# Designing a nanobody against a DnaA C-terminal domain-containing protein

The target is the chromosomal replication initiator DnaA C-terminal domain-containing protein from Sphingobium.

Target sequence: MTIFTLDRAAQATGIPIADLRGPSRTRHVCWTRFAIMEAMRARGMSTPAIGRLFHRDHTTIVSGLRQAEKLRGNPAFENIRSAIG

Starting nanobody, numbered sequentially along the chain: QVQLQESGGGLVQAGGSLRLSCAASGNTSSIFLNGWYRQAPGKERELVASILRGGGTNYADSVKGRFTISRDNAKNTVYLQMNSLKPEDTAVYYCAADTLGSSYPGGDGDLAFQYWGQGTQVTVSS

A model of the two together, with the target as the first chain:
Amino acid sequence: MTIFTLDRAAQATGIPIADLRGPSRTRHVCWTRFAIMEAMRARGMSTPAIGRLFHRDHTTIVSGLRQAEKLRGNPAFENIRSAIG
Amino acid sequence: QVQLQESGGGLVQAGGSLRLSCAASGNTSSIFLNGWYRQAPGKERELVASILRGGGTNYADSVKGRFTISRDNAKNTVYLQMNSLKPEDTAVYYCAADTLGSSYPGGDGDLAFQYWGQGTQVTVSS
Repeated sequence: MTIFTLDRAAQATGIPIADLRGPSRTRHVCWTRFAIMEAMRARGMSTPAIGRLFHRDHTTIVSGLRQAEKLRGNPAFENIRSAIG
Repeated sequence: QVQLQESGGGLVQAGGSLRLSCAASGNTSSIFLNGWYRQAPGKERELVASILRGGGTNYADSVKGRFTISRDNAKNTVYLQMNSLKPEDTAVYYCAADTLGSSYPGGDGDLAFQYWGQGTQVTVSS
């Protein structure tokens, strides 16, 4: 069974964990957070569990999942999703 | 309140195929994530495949390339197509569903699905 971690996702996308957890609002960092949240949710993690990994409230994770859903199909977002695997 | 009903389990020879169905009823528009889990005797329940409302899928490494999850939104039904079955795939298979805004907790590393079917047995003979 392959274990999906925030460290693995950071390495795959080239965004350090500190930046994923940090306050950056640049599009690429935000979209990378959304893509990782989506990947974790698809693997069965609850929004509170994802929130603990990102050091964010679970309602922020719910918002991030909504953003990921809106961004599906966008080429730049799909490239990030593909890098995560 | 969502109700899930699995069907399609049974006995099959190694190398064979089965298609499991999970029909959902009730407040089906609230479903954000569907999953198929399995549990073999003496083992922990494991996620086999999942599909998000937006279409993204995920598969356990042990089934990747052999199993396909899909969804028919008109029928509120999720399918698990299982090809190239192995004796190791023998388990009770459970359909699960969860909502986007669920506050339903899991534990650490948890699998927080609020709704579960009752399970269907899949047995793969050698």

All structures and outcomes here are computed predictions, and none has been measured in an experiment.

## 1. Phe32Gly

Problem: If the binder carried Phe32Gly in CDR1, would its predicted binding to the target get stronger?

Solution: No, it is predicted to weaken greatly instead. Phe32 rests against the target's Leu65, and with glycine the binder has no reliably modelled placement. Glycine removes the hydrophobic ring and loosens the backbone, either of which could be responsible. The starting design remains the running best.

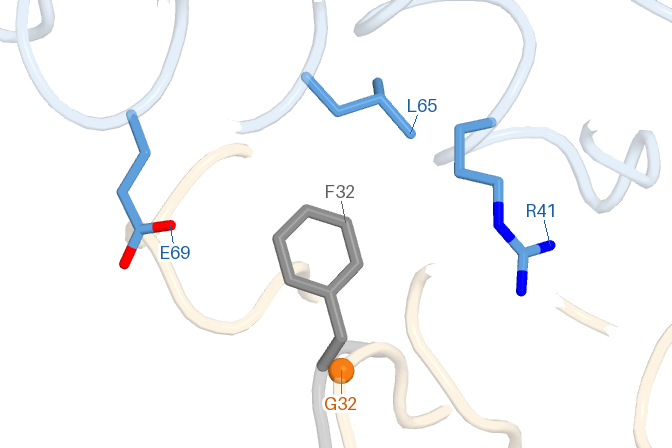
Phe32Gly, with the old side chain in gray, the new residue in orange, and target Arg41, Leu65 and Glu69 in blue. These views use one predicted model apiece and draw its polar contacts as dashes; a bond that most other predictions lack is treated as absent in the text.

## 2. Leu33Ile

Problem: Following Leu33Ile in CDR1, how does the binder compare with the running best in predicted binding?

Solution: It is predicted to bind far better. Both side chains lie against the target's Arg41, while the binder's Asp98 stops packing on that arginine but keeps its salt bridge. Isoleucine branches closer to the backbone and may fit better, though the contacts do not explain so large a gain. Leu33Ile is carried forward.

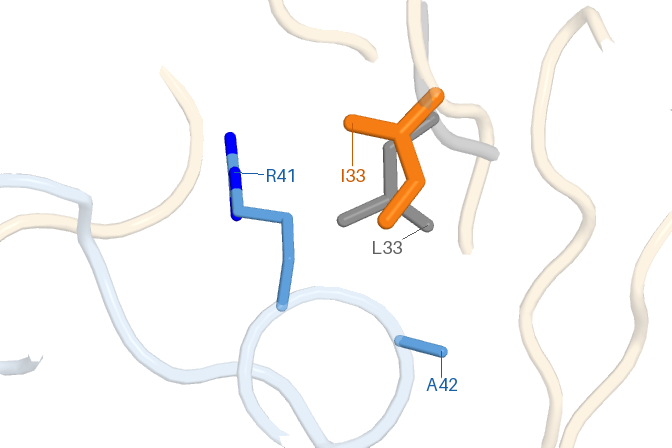
Leu33Ile beside target Arg41 and Ala42.

## 3. Leu100Met

Problem: Does Leu100Met in CDR3 weaken predicted binding?

Solution: Yes, by a wide margin. Leu100 nestles against the target's Val62, Leu65 and Arg66, whereas methionine loses the contact with Val62. Both residues are hydrophobic, so this helical patch seems to prefer leucine's branched shape to a slender, flexible chain. Leu100 stays.

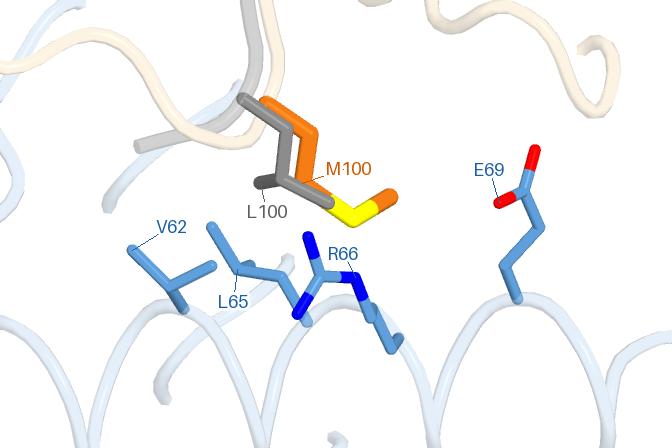
Leu100Met with target Val62, Leu65, Arg66 and Glu69.

## 4. Ser50Leu and Asn58Tyr

Problem: Does predicted binding survive Ser50Leu and Asn58Tyr, both in CDR2, intact?

Solution: No, it weakens sharply. Ser50 hydrogen-bonds to the backbone of the target's Ala42, and Asn58 sits against target Ala42 and Arg43. The variant yields no dependable complex and is dropped. Leucine's side chain cannot make that hydrogen bond, and both replacements may crowd the site, but their effects cannot be separated.

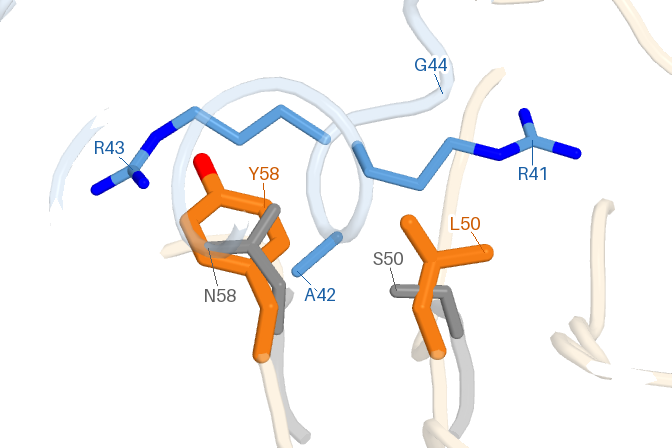
Ser50Leu and Asn58Tyr with target Arg41, Ala42, Arg43 and Gly44.

## 5. Leu100Lys

Problem: If the binder carried Leu100Lys, would its predicted binding get stronger?

Solution: No, it is expected to be much weaker. Leucine covers the target's Val62, Leu65 and Arg66, while the lysine variant cannot be placed with confidence. A flexible, positively charged chain probably suits neither the hydrophobic patch nor the arginine beside it. Leucine is kept.

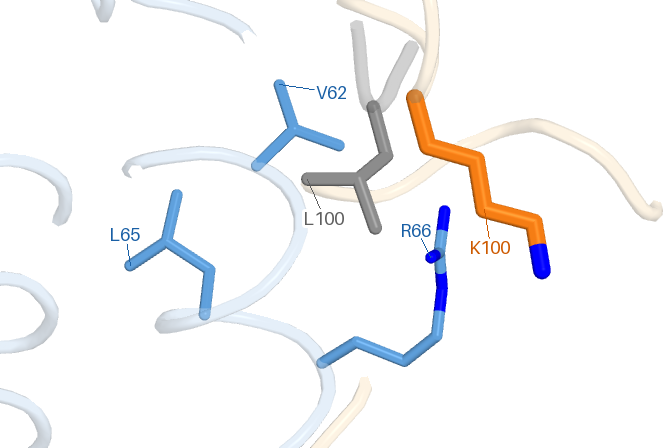
Leu100Lys with target Val62, Leu65 and Arg66.

## 6. Asp98Tyr and Leu111Ser

Problem: Following Asp98Tyr and Leu111Ser in CDR3, how does the binder compare with the running best?

Solution: It is predicted to bind far worse. Asp98 forms a salt bridge with the target's Arg41, and Leu111 grazes target Ser46. The variant docks differently, with Tyr98 against target Ala76 and Ser111 just reaching target Asn74. Losing the charge pair is a plausible cause, although neither mutation is tested alone. Neither is kept.

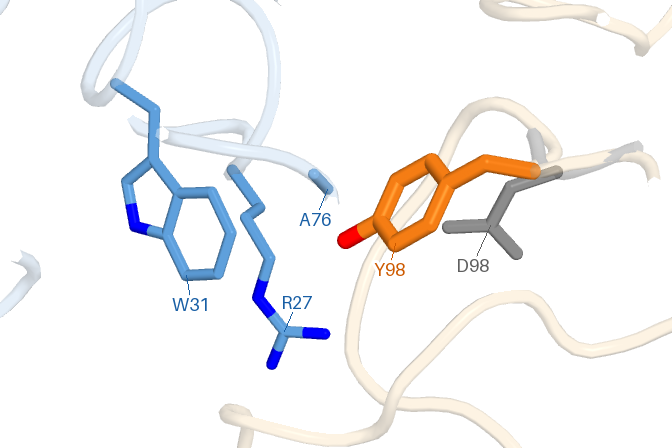
Asp98Tyr in superimposed binders, with target Arg27, Trp31 and Ala76.

## 7. Phe32Val and Asp98Phe

Problem: Do Phe32Val in CDR1 and Asp98Phe in CDR3 weaken predicted binding?

Solution: Yes, severely, and no trustworthy arrangement of the complex emerges. Valine has less reach than the ring that meets the target's Leu65, and phenylalanine cannot replace aspartate's salt bridge to target Arg41. Either change could account for the result, and both are discarded.

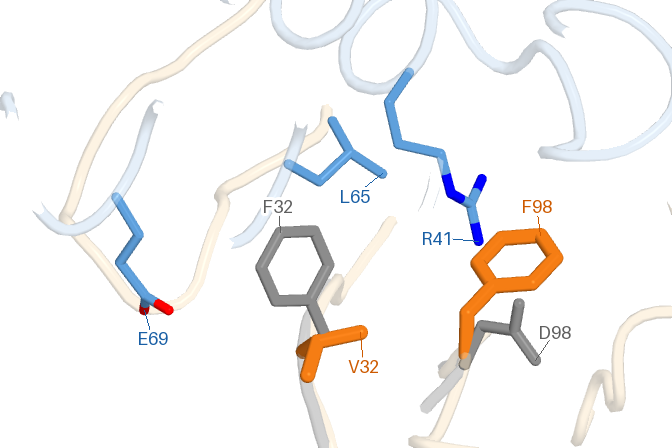
Phe32Val and Asp98Phe overlaid on the earlier design, with target Arg41, Leu65 and Glu69.

## 8. Leu111Ala and Gln114Lys

Problem: Does predicted binding survive Leu111Ala and Gln114Lys in CDR3 intact?

Solution: Yes, and it improves. Binder position 111 only brushes the target's Ser46 as either leucine or alanine, and position 114 has no lasting target contact before or after. The contacts do not explain the gain. An indirect effect on loop shape or charge is possible, but neither mutation can be credited alone. Both join Leu33Ile in the running best.

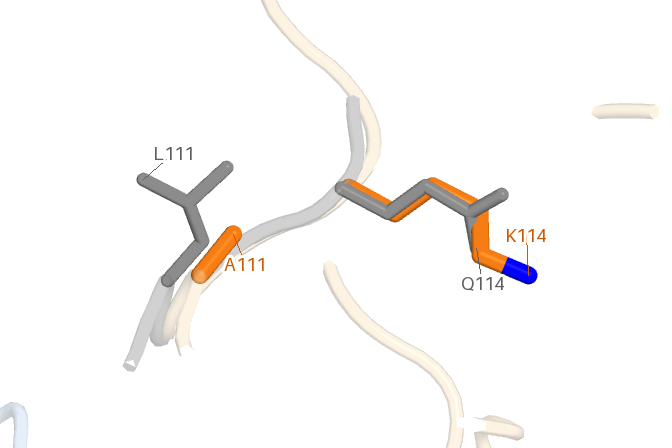
Leu111Ala and Gln114Lys, with no target residue near enough to be drawn.

## 9. Ile33Asp and Gly56Glu

Problem: If the binder carried Ile33Asp in CDR1 and Gly56Glu in CDR2, would its predicted binding get stronger?

Solution: No, it is predicted to fall steeply. Ile33 packs against the target's Arg41, and Gly56 lightly touches target Arg72 and Arg81. Acids near arginines look attractive, yet the variant finds no convincing placement and is set aside. Position 33 may need nonpolar bulk, or position 56 may need glycine's small size and flexibility.

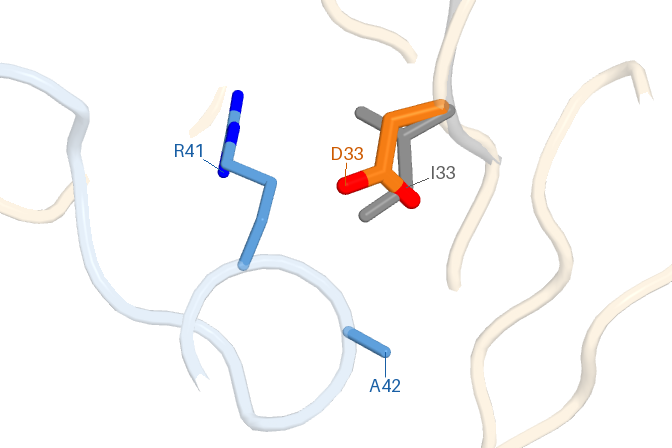
Ile33Asp overlaid on the earlier design, with target Arg41 and Ala42.

## 10. Asp110Leu and Ala112Glu

Problem: Following Asp110Leu and Ala112Glu in CDR3, how does the binder compare with the running best?

Solution: It is predicted to bind worse. Asp110 makes backbone and side-chain hydrogen bonds with the target's Ser46 and a salt bridge with target Arg52. Leucine trades these for packing against target Met45. Ala112 rests on Ser46 and has a backbone hydrogen bond to target Arg41, whereas Glu112 holds no steady contact.

Elsewhere, the binder's Phe32 and Ile33 gain packing against target Glu69 and Ala42, respectively, and its Thr99 gains a backbone hydrogen bond to Arg41. These apparently fail to make up for the losses, and the running best stands.

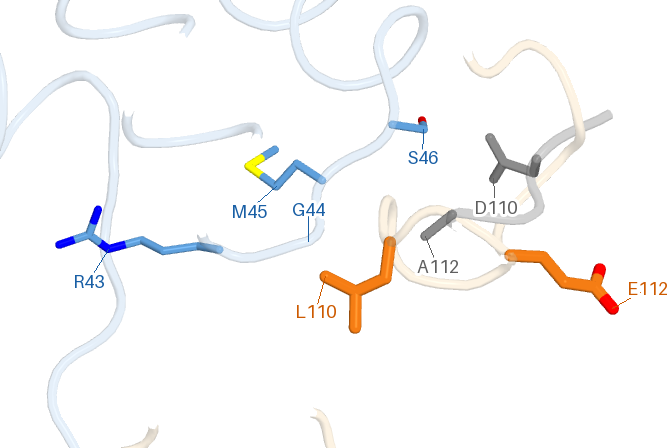
Asp110Leu and Ala112Glu in superimposed binders, with target Arg43, Gly44, Met45 and Ser46.

## 11. Asp110Phe

Problem: Does Asp110Phe alone weaken predicted binding?

Solution: Yes, it does. Like leucine, phenylalanine settles against the target's Met45 and gives up the polar bonds to target Ser46 and Arg52. The binder's Ala112 also loses its hold on target Arg41 and Ser46. New packing by binder Phe32 and Asp98 on Arg41, and by Ile33 on target Ala42, does not appear to compensate. Aspartate probably anchors this stretch of CDR3, and it is retained.

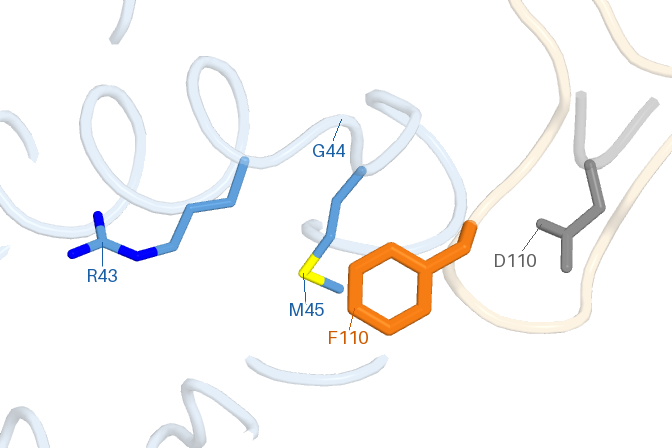
Asp110Phe in superimposed binders, with target Arg43, Gly44 and Met45.

## 12. Arg53Glu

Problem: Does predicted binding survive Arg53Glu in CDR2 intact?

Solution: No, it weakens greatly. Arg53 forms a salt bridge with the target's Glu69, which Glu53 scarcely contacts. The binder's Phe32 gains packing against Glu69, but replacing an attractive charge pair with two like charges probably costs much more. Arg53 stays.

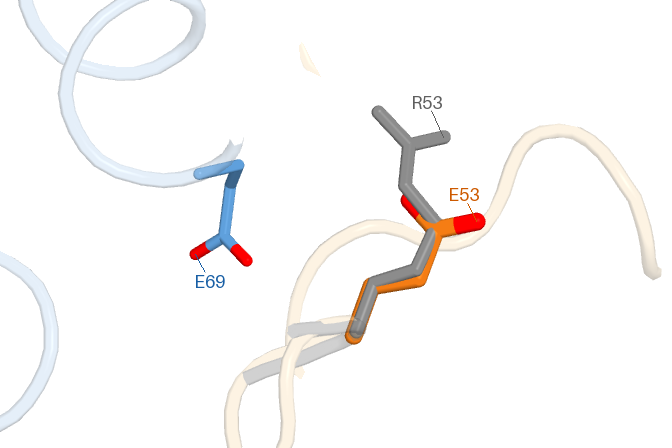
Arg53Glu with target Glu69.

## 13. Gly101Tyr

Problem: If the binder carried Gly101Tyr in CDR3, would its predicted binding get stronger?

Solution: No, it is expected to stay about the same. Glycine only skims the target's Val62, while tyrosine packs against it and hydrogen-bonds to target Arg66. Added contacts need not bring a net gain, perhaps because fixing a large side chain and displacing water carry their own costs. The mutation is not adopted.

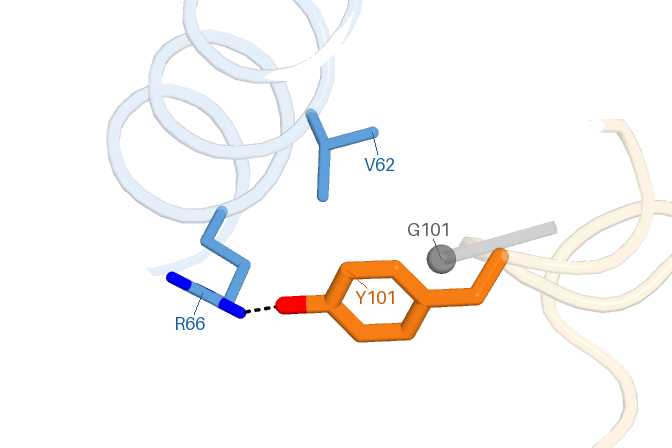
Gly101Tyr with target Val62 and Arg66.

## 14. Tyr104Gln

Problem: Following Tyr104Gln in CDR3, how does the binder compare with the running best?

Solution: It is predicted to bind comparably. The tyrosine lies against the target's His58, and glutamine makes only a glancing contact there. This suggests that the aromatic packing contributes little overall. The running best keeps Tyr104.

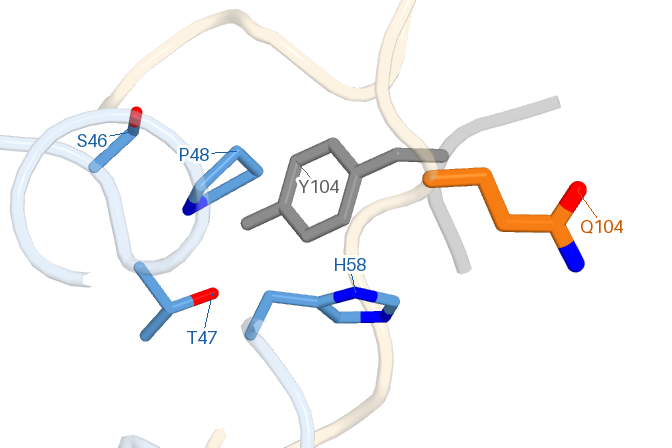
Tyr104Gln with target Ser46, Thr47, Pro48 and His58.

## 15. Phe32Arg and Leu100Trp

Problem: Do Phe32Arg in CDR1 and Leu100Trp in CDR3 weaken predicted binding?

Solution: Yes, drastically. Position 32 exchanges packing on the target's Leu65 for a salt bridge with target Glu69, while the binder's Arg53 loses its own bridge to Glu69 and merely rests against it. Trp100 still meets target Val62 and Leu65 but contacts Arg41 in place of Arg66. The two binder arginines may compete for one partner, or tryptophan may fit the leucine site poorly. Neither mutation is carried forward.

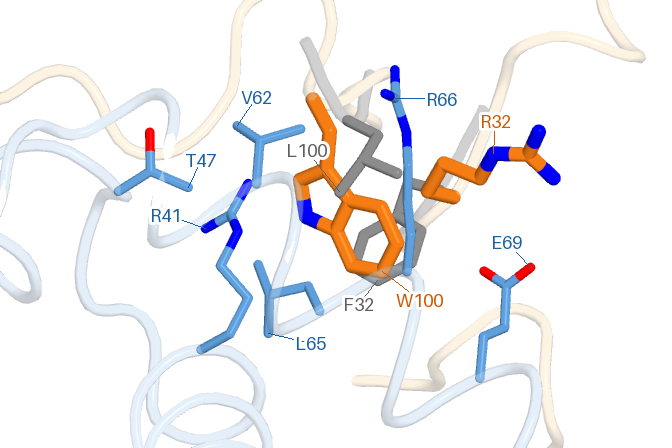
Phe32Arg and Leu100Trp with target Arg41, Val62, Leu65, Arg66 and Glu69.

## 16. Asp98Trp and Ala112Glu

Problem: Does predicted binding survive Asp98Trp and Ala112Glu in CDR3 intact?

Solution: No, it becomes far weaker. Both original residues engage the target's Arg41, Asp98 by a salt bridge and Ala112 by a backbone hydrogen bond. The variant sits differently, with Trp98 against target Pro75 and Ala76 and Glu112 hydrogen-bonded to target Asn74. The links to Arg41 may help set the binder's orientation, though each mutation's share is unknown. The variant is dropped.

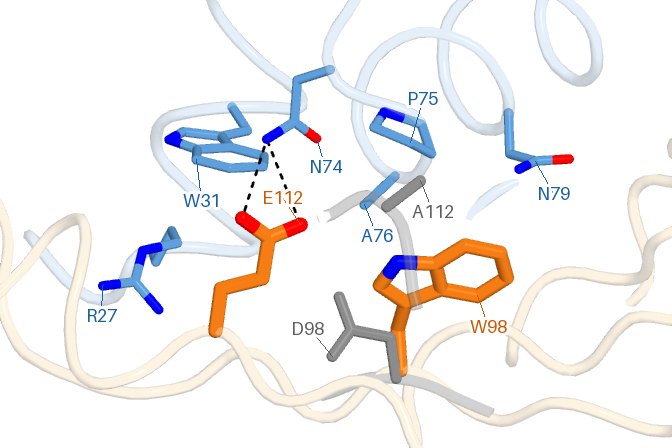
Asp98Trp and Ala112Glu in superimposed binders, with target residues including Asn74, Pro75 and Ala76.

## 17. Gly55Gln and Gly109Ile

Problem: If the binder carried Gly55Gln in CDR2 and Gly109Ile in CDR3, would its predicted binding get stronger?

Solution: No, it is predicted to weaken instead. Position 55 goes from a faint contact with the target's Arg72 to a backbone hydrogen bond, and position 109 only grazes target Pro48 either way. These contacts do not explain the decline, though one of the loops may depend on glycine's backbone freedom. Both glycines stay.

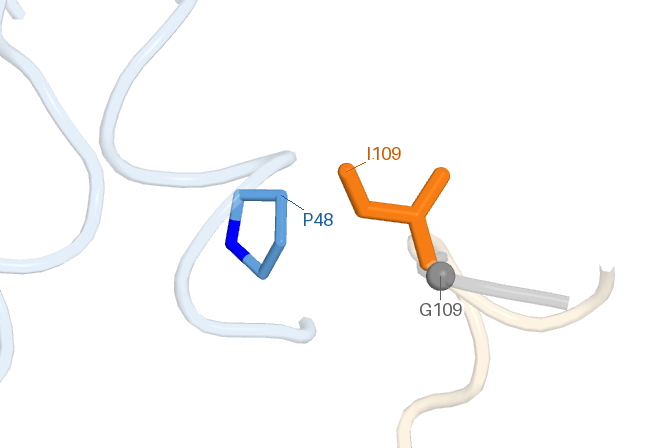
Gly109Ile with target Pro48.

## What this target wants from a binder

The overall best design is variant 8, which carries Leu33Ile, Leu111Ala and Gln114Lys and is predicted to bind far better than the starting nanobody.

Final sequence: QVQLQESGGGLVQAGGSLRLSCAASGNTSSIFINGWYRQAPGKERELVASILRGGGTNYADSVKGRFTISRDNAKNTVYLQMNSLKPEDTAVYYCAADTLGSSYPGGDGDAAFKYWGQGTQVTVSS

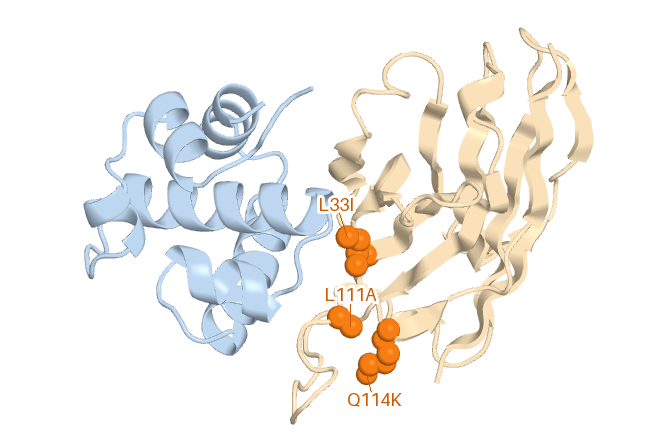
The whole final complex, with the target in pale blue, the binder in pale orange and the side chains that differ from the start as orange spheres.

The predictions favor matched charges: binder Arg53 with target Glu69, binder Asp110 with target Arg52 (and hydrogen-bonded to Ser46), and binder Asp98 with target Arg41. Single mutations support Arg53 and Asp110, while the evidence for Asp98 comes only from paired changes.

They also favor hydrophobic side chains of particular shapes: isoleucine at binder position 33 against target Arg41, phenylalanine at 32 against target Leu65, and leucine at 100 against target Val62, Leu65 and Arg66. Paired mutations suggest keeping the binder's compact Ser50, Asn58 and Ala112 along the target's Arg41 to Ser46 stretch. Binder Ala111 and Lys114 are favored together, for reasons the contacts leave open, while positions 101 and 104 tolerate the replacements tried.

The predictions argue against reversing or removing the paired charges, putting charge into the hydrophobic contacts, and enlarging binder Gly55 and Gly109 together. New contacts alone are a poor guide, especially when they come at the cost of an existing salt bridge.